Researcher: The site on this DUF4177 domain-containing protein from Desulfobulbales mixes greasy side chains with acids and amides. How can a nanobody cover the first kind while satisfying the second? Here are the sequences.

Target: MKIIIGIFQNKEEVTKFHKYRMLDISSLTEVGPFFSKNQALSWMKELHSQIDNSEVAYIPENGDSKLKWYGFTFEE

Starting nanobody: EVQLVESGGGLVQAGGSLRLFCAASGFTVSSYLMAWLRQAPGKRREWVALILTSGSTYYADSVKDRFTISRDNAKNTVSLQMNSLKPEDTAIYFCARGIVDRGGLWGQGTQVTVSS

The two are predicted to dock like this:
Amino acid sequence: MKIIIGIFQNKEEVTKFHKYRMLDISSLTEVGPFFSKNQALSWMKELHSQIDNSEVAYIPENGDSKLKWYGFTFEE
Amino acid sequence: EVQLVESGGGLVQAGGSLRLFCAASGFTVSSYLMAWLRQAPGKRREWVALILTSGSTYYADSVKDRFTISRDNAKNTVSLQMNSLKPEDTAIYFCARGIVDRGGLWGQGTQVTVSS
């Protein structure tokens, strides 16, 4: 079982991503809010380092500094 | 070999408090991201709180300022202090290592019921 990890600001990003990757929505776990991209990245990096079979699969290139951040996992 | 066991659940009236405990065996809680999740009947399991190895803590909006996650390295436990409880907090509460669903390490859960 492979764990797919990402961070996001808008729930539609997760909706589009899971359909694109054909992931099972029932395996979705969301966390947050994080109050900066760096906080979300710290969570993501720590989780990835602790799970051998995992992939960091979604990080937005840009973000809105006025919005909170969130994390997600899927099981593939 | 590795195991998580939750305790401290029960029936409490709205406005009350409970403290949940999570005892870990087979690994050291301070070396892992630890979390509390909850599941109400007919709903998806939702994340409640997490604590990173650094000690940084994060909370879902629905529980922020009411719940506190902490860890006791000497006892190898994680706790969740729950204050100002609401009927909406009624759920089975799970302790987890990481925040993965079916492939993760998590306990059997402890029931919290908040009555009006």
């Amino acid at each position: 079982m492979k764990i797919i990890i990402g961070i996001f600001q808008n729930k539609e990003e997760v909706t589009k991503f899971h359909k694109y990757r054909m992931l099972d929505i029932s395996s979705l776990t969301e966390v947050g809010p994080f109050f900066s991209k760096n906080q979300a990245l710290s969570w993501m990096k720590e989780l990835h380092s602790q799970i051998d079979n995992s992939e960091v699969a979604y990080i937005p290139e840009n973000g809105d500094s006025k919005l909170k951040w969130y994390g997600f996992t899927f099981e593939e | 070999e590795v195991q998580l066991v939750e305790s401290g659940g029960g029936l409490v009236q709205a406005g009350g408090s409970l403290r949940l405990f999570c005892a870990a065996s087979g690994f050291t809680v301070s070396s892992y991201l630890m979390a509390w999740l909850r599941q109400a009947p007919g709903k998806r399991r939702e994340w409640v709180a997490l604590i990173l190895t650094s000690g940084s803590t994060y909370y879902a909006d629905s529980v922020k300022d009411r719940f506190t996650i902490s860890r006791d390295n000497a006892k190898n436990t994680v706790s969740l202090q729950m204050n100002s409880l609401k009927p909406e907090d009624t759920a089975i509460y799970f302790c987890a290592r990481g925040i993965v669903d079916r492939g993760g390490l998590w306990g059997q859960g402890t029931q919290v019921t908040v009555s009006s």

Modeller: Every structure and outcome here is computationally predicted, with no laboratory measurement. Numbering is sequential along each chain, not by an antibody scheme. The nanobody's CDR1 and CDR2 meet a target helix bearing Q39, W43, E46 and Q50, plus nearby F34. CDR3 reaches the target's strand residues T29, V31 and E75.

Researcher: With that design as the parent, what do T53→N in CDR2 and I99→Q in CDR3 do?

Modeller: The mutant comes out far behind in the prediction, with no reliable pose. The parent's T53 hydrogen-bonds to the target's E46 through side chain and backbone, while I99 rests on the target's T29 and V31. Either substitution could be responsible.

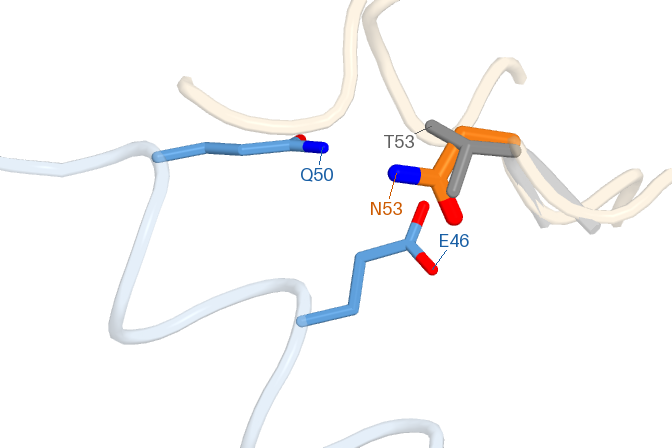
T53→N overlaid on the parent's pose near target E46 and Q50, with the old side chain gray, the new one orange and target residues blue. Here and below, any dashes link polar atoms that lie close in one sampled model; the text goes by what most predictions agree on, which may be fewer bonds.

Researcher: What about G98→N, I99→Y and D101→H, all in CDR3?

Modeller: Predicted affinity is higher, and this becomes the parent. N98 gains contact with the target's I51. Y99 still covers the target's T29 and V31 and adds a hydrogen bond to W43. H101 lies against the target's S27 and E75, where D101 put acid beside acid. Relieving that repulsion may help, despite lost backbone hydrogen bonds to E75, but no substitution is isolated.

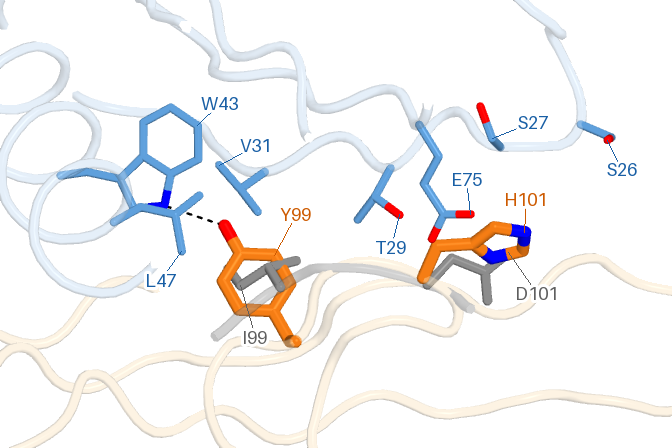
I99→Y and D101→H among target S27, T29, V31, W43 and E75.

Researcher: And Y32→L in CDR1, with L50→T and Y58→N in CDR2?

Modeller: The modelled interface deteriorates sharply. L32 still meets the target's Q50, but T50 gives up the target's V31 and only grazes W43. N58 keeps the target's F34 but loses Q39, and the binder's L33 slips off target E46. Smaller side chains probably leave the surface poorly covered.

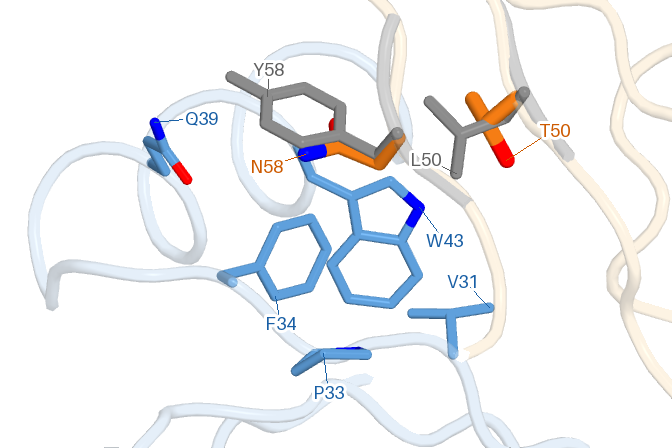
Y58→N and L50→T near target V31, F34, Q39 and W43.

Researcher: Suppose the pair is L50→F and Y58→D.

Modeller: Predicted affinity is much lower. F50 trades the target's V31 for F34 and W43. D58 touches the target's F34 and F35 and hydrogen-bonds to Q39 and the F35 backbone, while the binder's L33 shifts from target E46 to W43. The added contacts don't explain the loss, though an acid may be costly to bury beside aromatic rings.

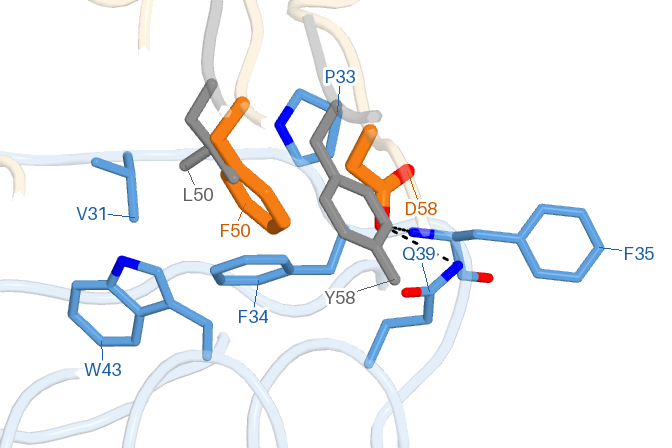
Y58→D and L50→F beside target F34, F35, Q39 and W43.

Researcher: How does CDR1 take S31→G, Y32→N and L33→T?

Modeller: That mutant falls well behind in the prediction. Position 31 only brushes the target's Q50 either way, and N32 loses the tyrosine's packing there. T33 replaces leucine's packing on the target's E46 with hydrogen bonds to E46 and Q50. These polar contacts seem a poor exchange for close packing.

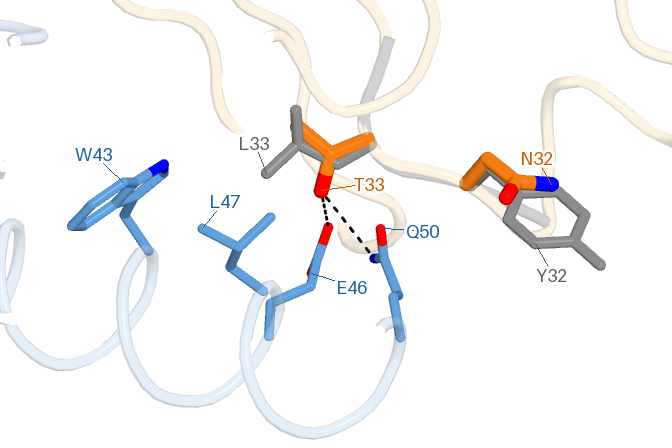
L33→T and Y32→N facing target E46 and Q50.

Researcher: What happens with L33→V, L52→E and Y99→F, one in each CDR?

Modeller: Predicted affinity drops steeply, and no dependable pose emerges. The parent's L52 lies on the target's W43 and E46, so glutamate there could bring like charges together. Valine also shortens the side chain at 33, and F99 lacks the hydroxyl that bonded to target W43. The effects can't be separated.

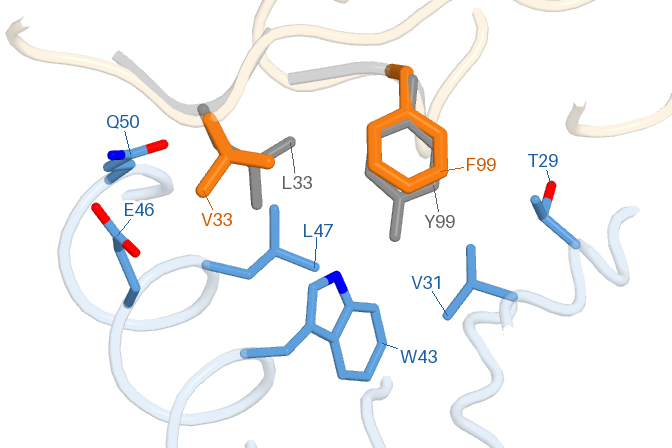
Y99→F and L33→V with target T29, V31, W43 and E46.

Researcher: And L52→V with Y58→L, both hydrophobic?

Modeller: The modelled interface deteriorates greatly. V52 loses the target's W43 and hardly reaches E46. L58 touches the target's G32 and F34 but not Q39, and the binder's L33 leaves target E46. Reach and shape appear to matter beyond greasiness.

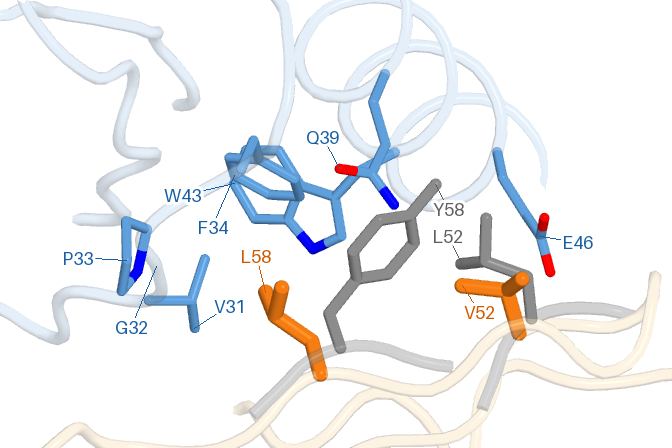
Y58→L and L52→V near target G32, F34, Q39, W43 and E46.

Researcher: What of L52→M with N98→S?

Modeller: This mutant comes out ahead in the prediction and is the new parent. M52 keeps the target's W43 and E46 and extends to S42, as a long, flexible side chain can. Where N98 leaned on the target's I51, S98 hydrogen-bonds to Q50. Either or both could supply the gain.

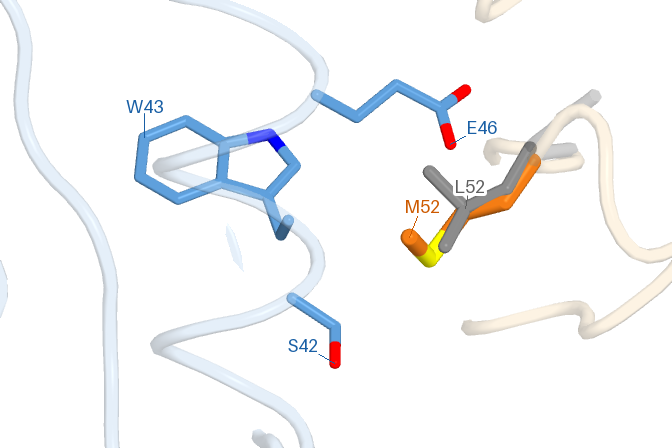
L52→M against target S42, W43 and E46.

Researcher: How do Y59→F in CDR2 and Y99→D fare?

Modeller: The modelled interface improves, so both carry forward. Position 59 only skims the target's G32 and P33, before and after. D99 gives up the tyrosine's contacts with the target's T29 and V31 and sits loosely near L47 and I51, while the binder's H101 gains target M1. These contacts don't readily explain the improvement.

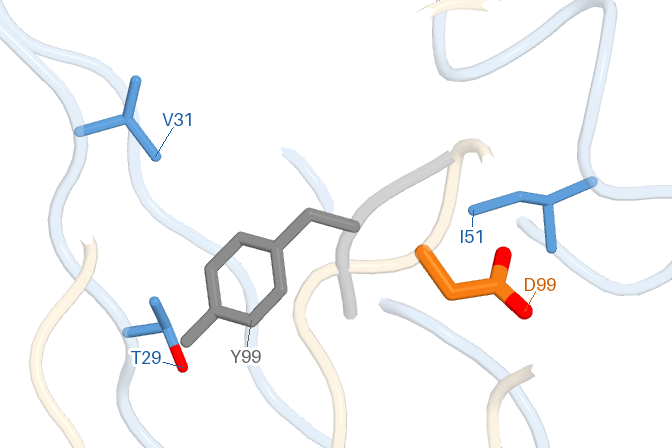
Y99→D near target T29, V31 and I51.

Researcher: What about L33→T with Y58→M?

Modeller: Predicted affinity is far lower. T33 retains the backbone bond to the target's Q50 and touches L47, but again swaps packing on E46 for a hydrogen bond. M58 meets the target's F34 and Q39 as tyrosine did. The loss may reflect threonine's polarity, the missing flat ring, or both.

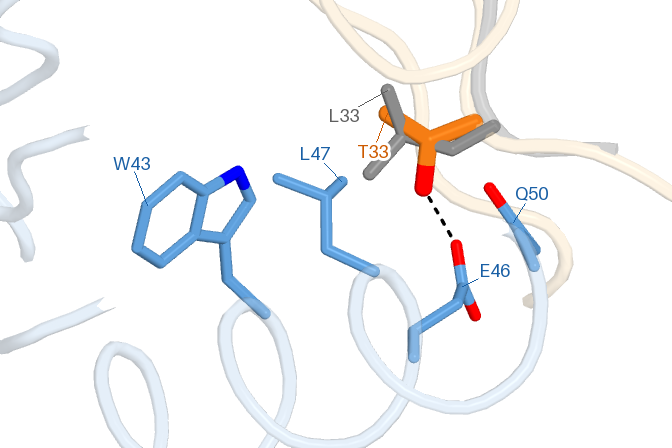
L33→T beside target E46, L47 and Q50.

Researcher: And Y58→V with S98→L?

Modeller: The prediction puts it far behind the parent. V58 holds the target's F34 but not Q39, and L98 lies on the target's Q50 and I51 without serine's hydrogen bond. The binder's S56 and V100 gain contacts, but its Y32, L33 and M52 lose target Q50, E46 and S42 respectively. That suggests a shifted fit along the helix.

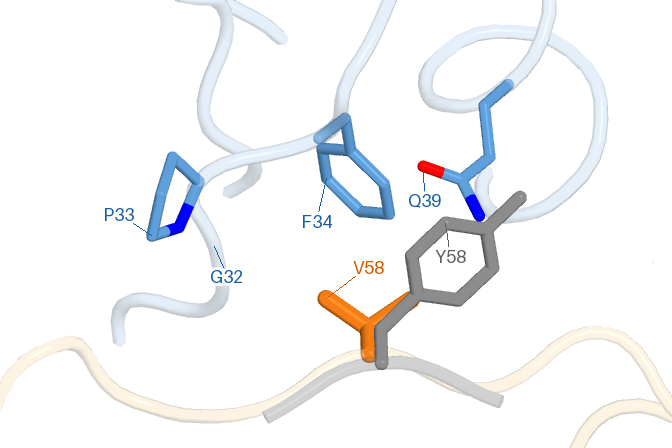
Y58→V near target F34 and Q39.

Researcher: What do T53→R and S98→Q give?

Modeller: Lower predicted affinity. R53 keeps the backbone bond and packing with the target's E46, replacing threonine's side-chain hydrogen bond with a salt bridge. Q98 touches the target's Q50 and I51 and bonds to the Q50 backbone. The contacts look reasonable, so the cause is unclear; long side chains may cost more to hold in place.

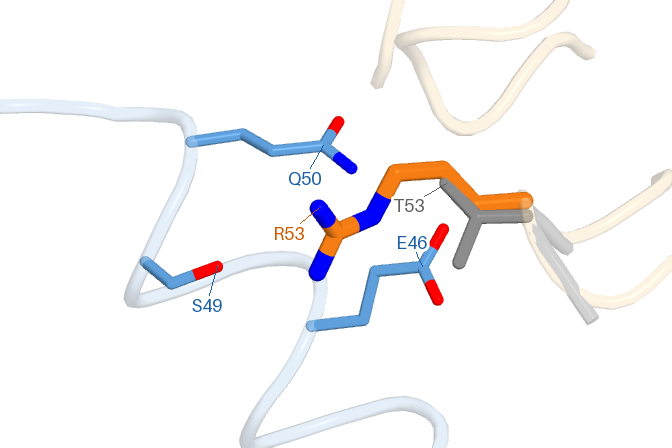
T53→R with target E46, S49 and Q50.

Researcher: How about Y32→D and Y58→G?

Modeller: The mutant trails by a wide margin in the prediction, and its placement is uncertain. It lacks the rings that covered the target's Q50 on one side and F34 and Q39 on the other, plausibly loosening both ends of the helix contact.

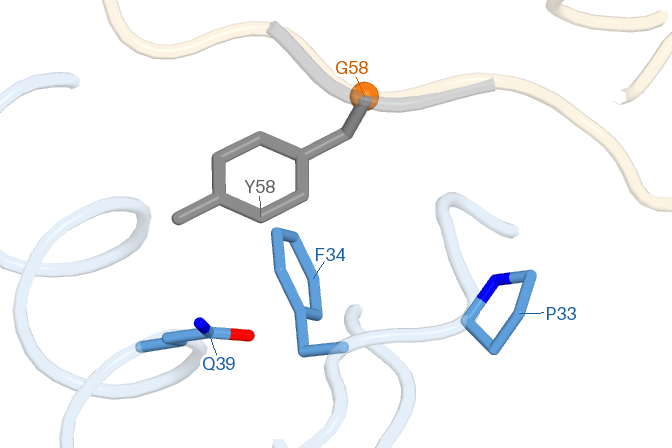
Y58→G overlaid on the parent's pose near target P33, F34 and Q39.

Researcher: What if L33→F is paired with S98→F?

Modeller: Predicted affinity falls heavily, with no trustworthy pose. The parent's L33 and S98 both hydrogen-bond to the target's Q50, the former through its backbone. Bulky rings might crowd that spot, and phenylalanine cannot replace serine's hydroxyl.

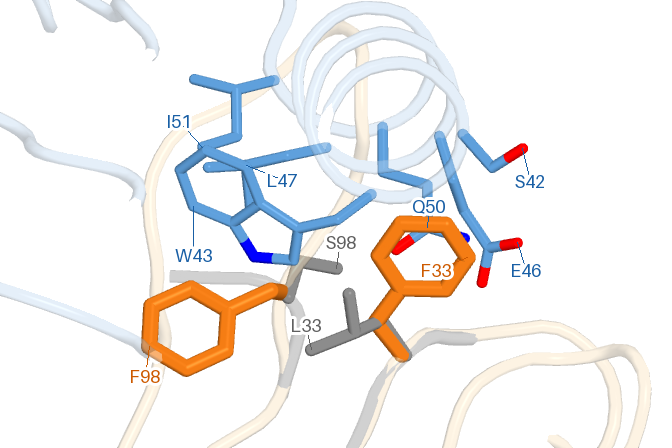
L33→F and S98→F overlaid on the parent's pose near target E46, Q50 and I51.

Researcher: And S31→G with Y58→G?

Modeller: The modelled interface deteriorates. G31 stays marginal to the target's Q50, and G58 loses the target's F34 and Q39. The binder's S56 and T57 now hydrogen-bond to target Q39, and its D61 forms a salt bridge with target K68, perhaps compensating in part. The loss is smaller than when Y58→G came with Y32→D, suggesting that D32 does harm of its own.

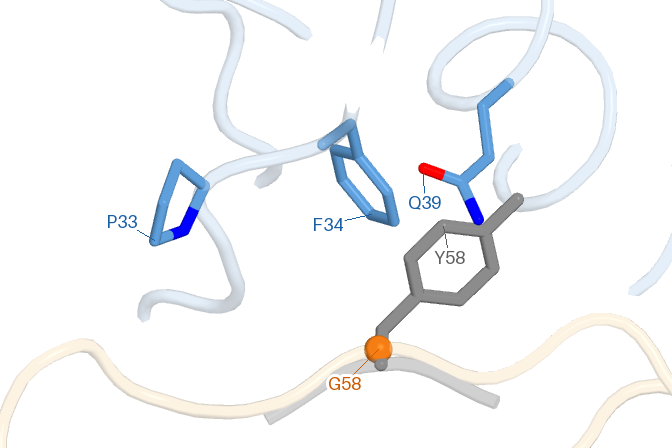
Y58→G near target P33, F34 and Q39.

Researcher: What follows from Y32→F and L33→R?

Modeller: Much lower predicted affinity, and no settled pose. F32 preserves the ring that lay on the target's Q50, so I suspect R33 more. Arginine could pair with the target's E46, but may not fit where leucine packed.

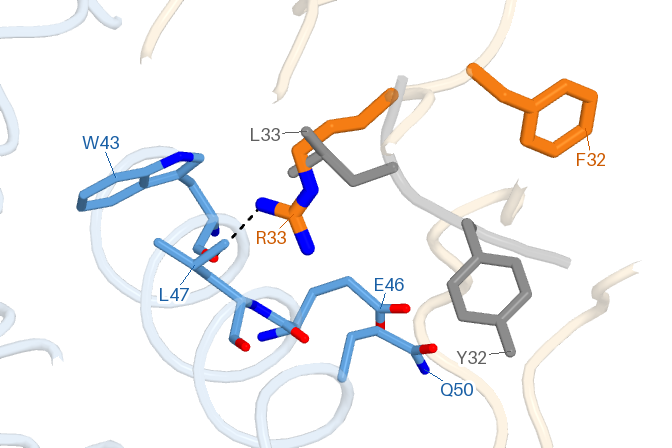
L33→R and Y32→F by target W43, E46, L47 and Q50.

Researcher: And L33→N with R102→T in CDR3?

Modeller: It lands far behind in the prediction, without a credible pose. Asparagine puts a polar group where leucine packed on the target's E46. R102 bonded to the target's E75 through its backbone, which threonine could in principle do too, so N33 is the likelier cause, though unproven.

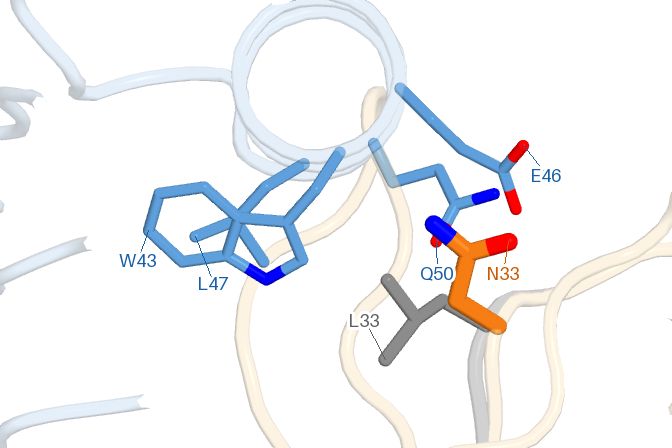
L33→N overlaid on the parent's pose near target W43, E46, L47 and Q50.

Researcher: Which design is best overall?

Modeller: The current parent, which differs from the start by L52→M, Y59→F, G98→S, I99→D and D101→H. It comes out far ahead of the start in the prediction, with a confidently modelled interface.

Its sequence: EVQLVESGGGLVQAGGSLRLFCAASGFTVSSYLMAWLRQAPGKRREWVALIMTSGSTYFADSVKDRFTISRDNAKNTVSLQMNSLKPEDTAIYFCARSDVHRGGLWGQGTQVTVSS

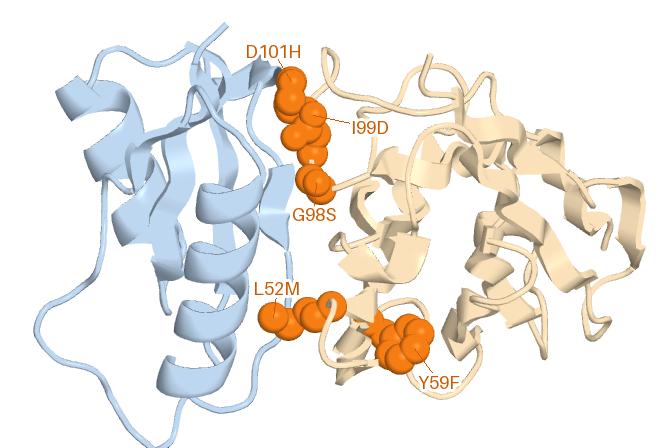
The final complex, with the target pale blue, the binder pale orange and side chains that differ from the start as orange spheres.

Researcher: So what does this target want from a binder?

Modeller: The predictions favor close packing along its helix, though substitutions always came in groups, so single-position preferences are inferences. The binder's Y32 covers target Q50, L33 packs on target E46, and Y58 spans target F34 and Q39. Every mutant that replaced one of these fell behind. Binder position 52 suits a long hydrophobic side chain over target W43, while small hydroxyl residues, T53 and S98, suit hydrogen bonding to target E46 and Q50.

Around that core, the framework's W47 covers target V31 and G32, and its R44 and R45 bond to the target's I25, L28, T29 and E75. Near that E75, the predictions favor a design with histidine rather than an acid at binder position 101, and R102 holds on through its backbone. Position 99 accommodates quite different side chains.

The changes to avoid are polar or bulky replacements at binder position 33, short or acidic ones at 52, large ones at 98, and loss of the rings at 32 and 58. A new hydrogen bond or salt bridge is no assurance of higher predicted affinity here.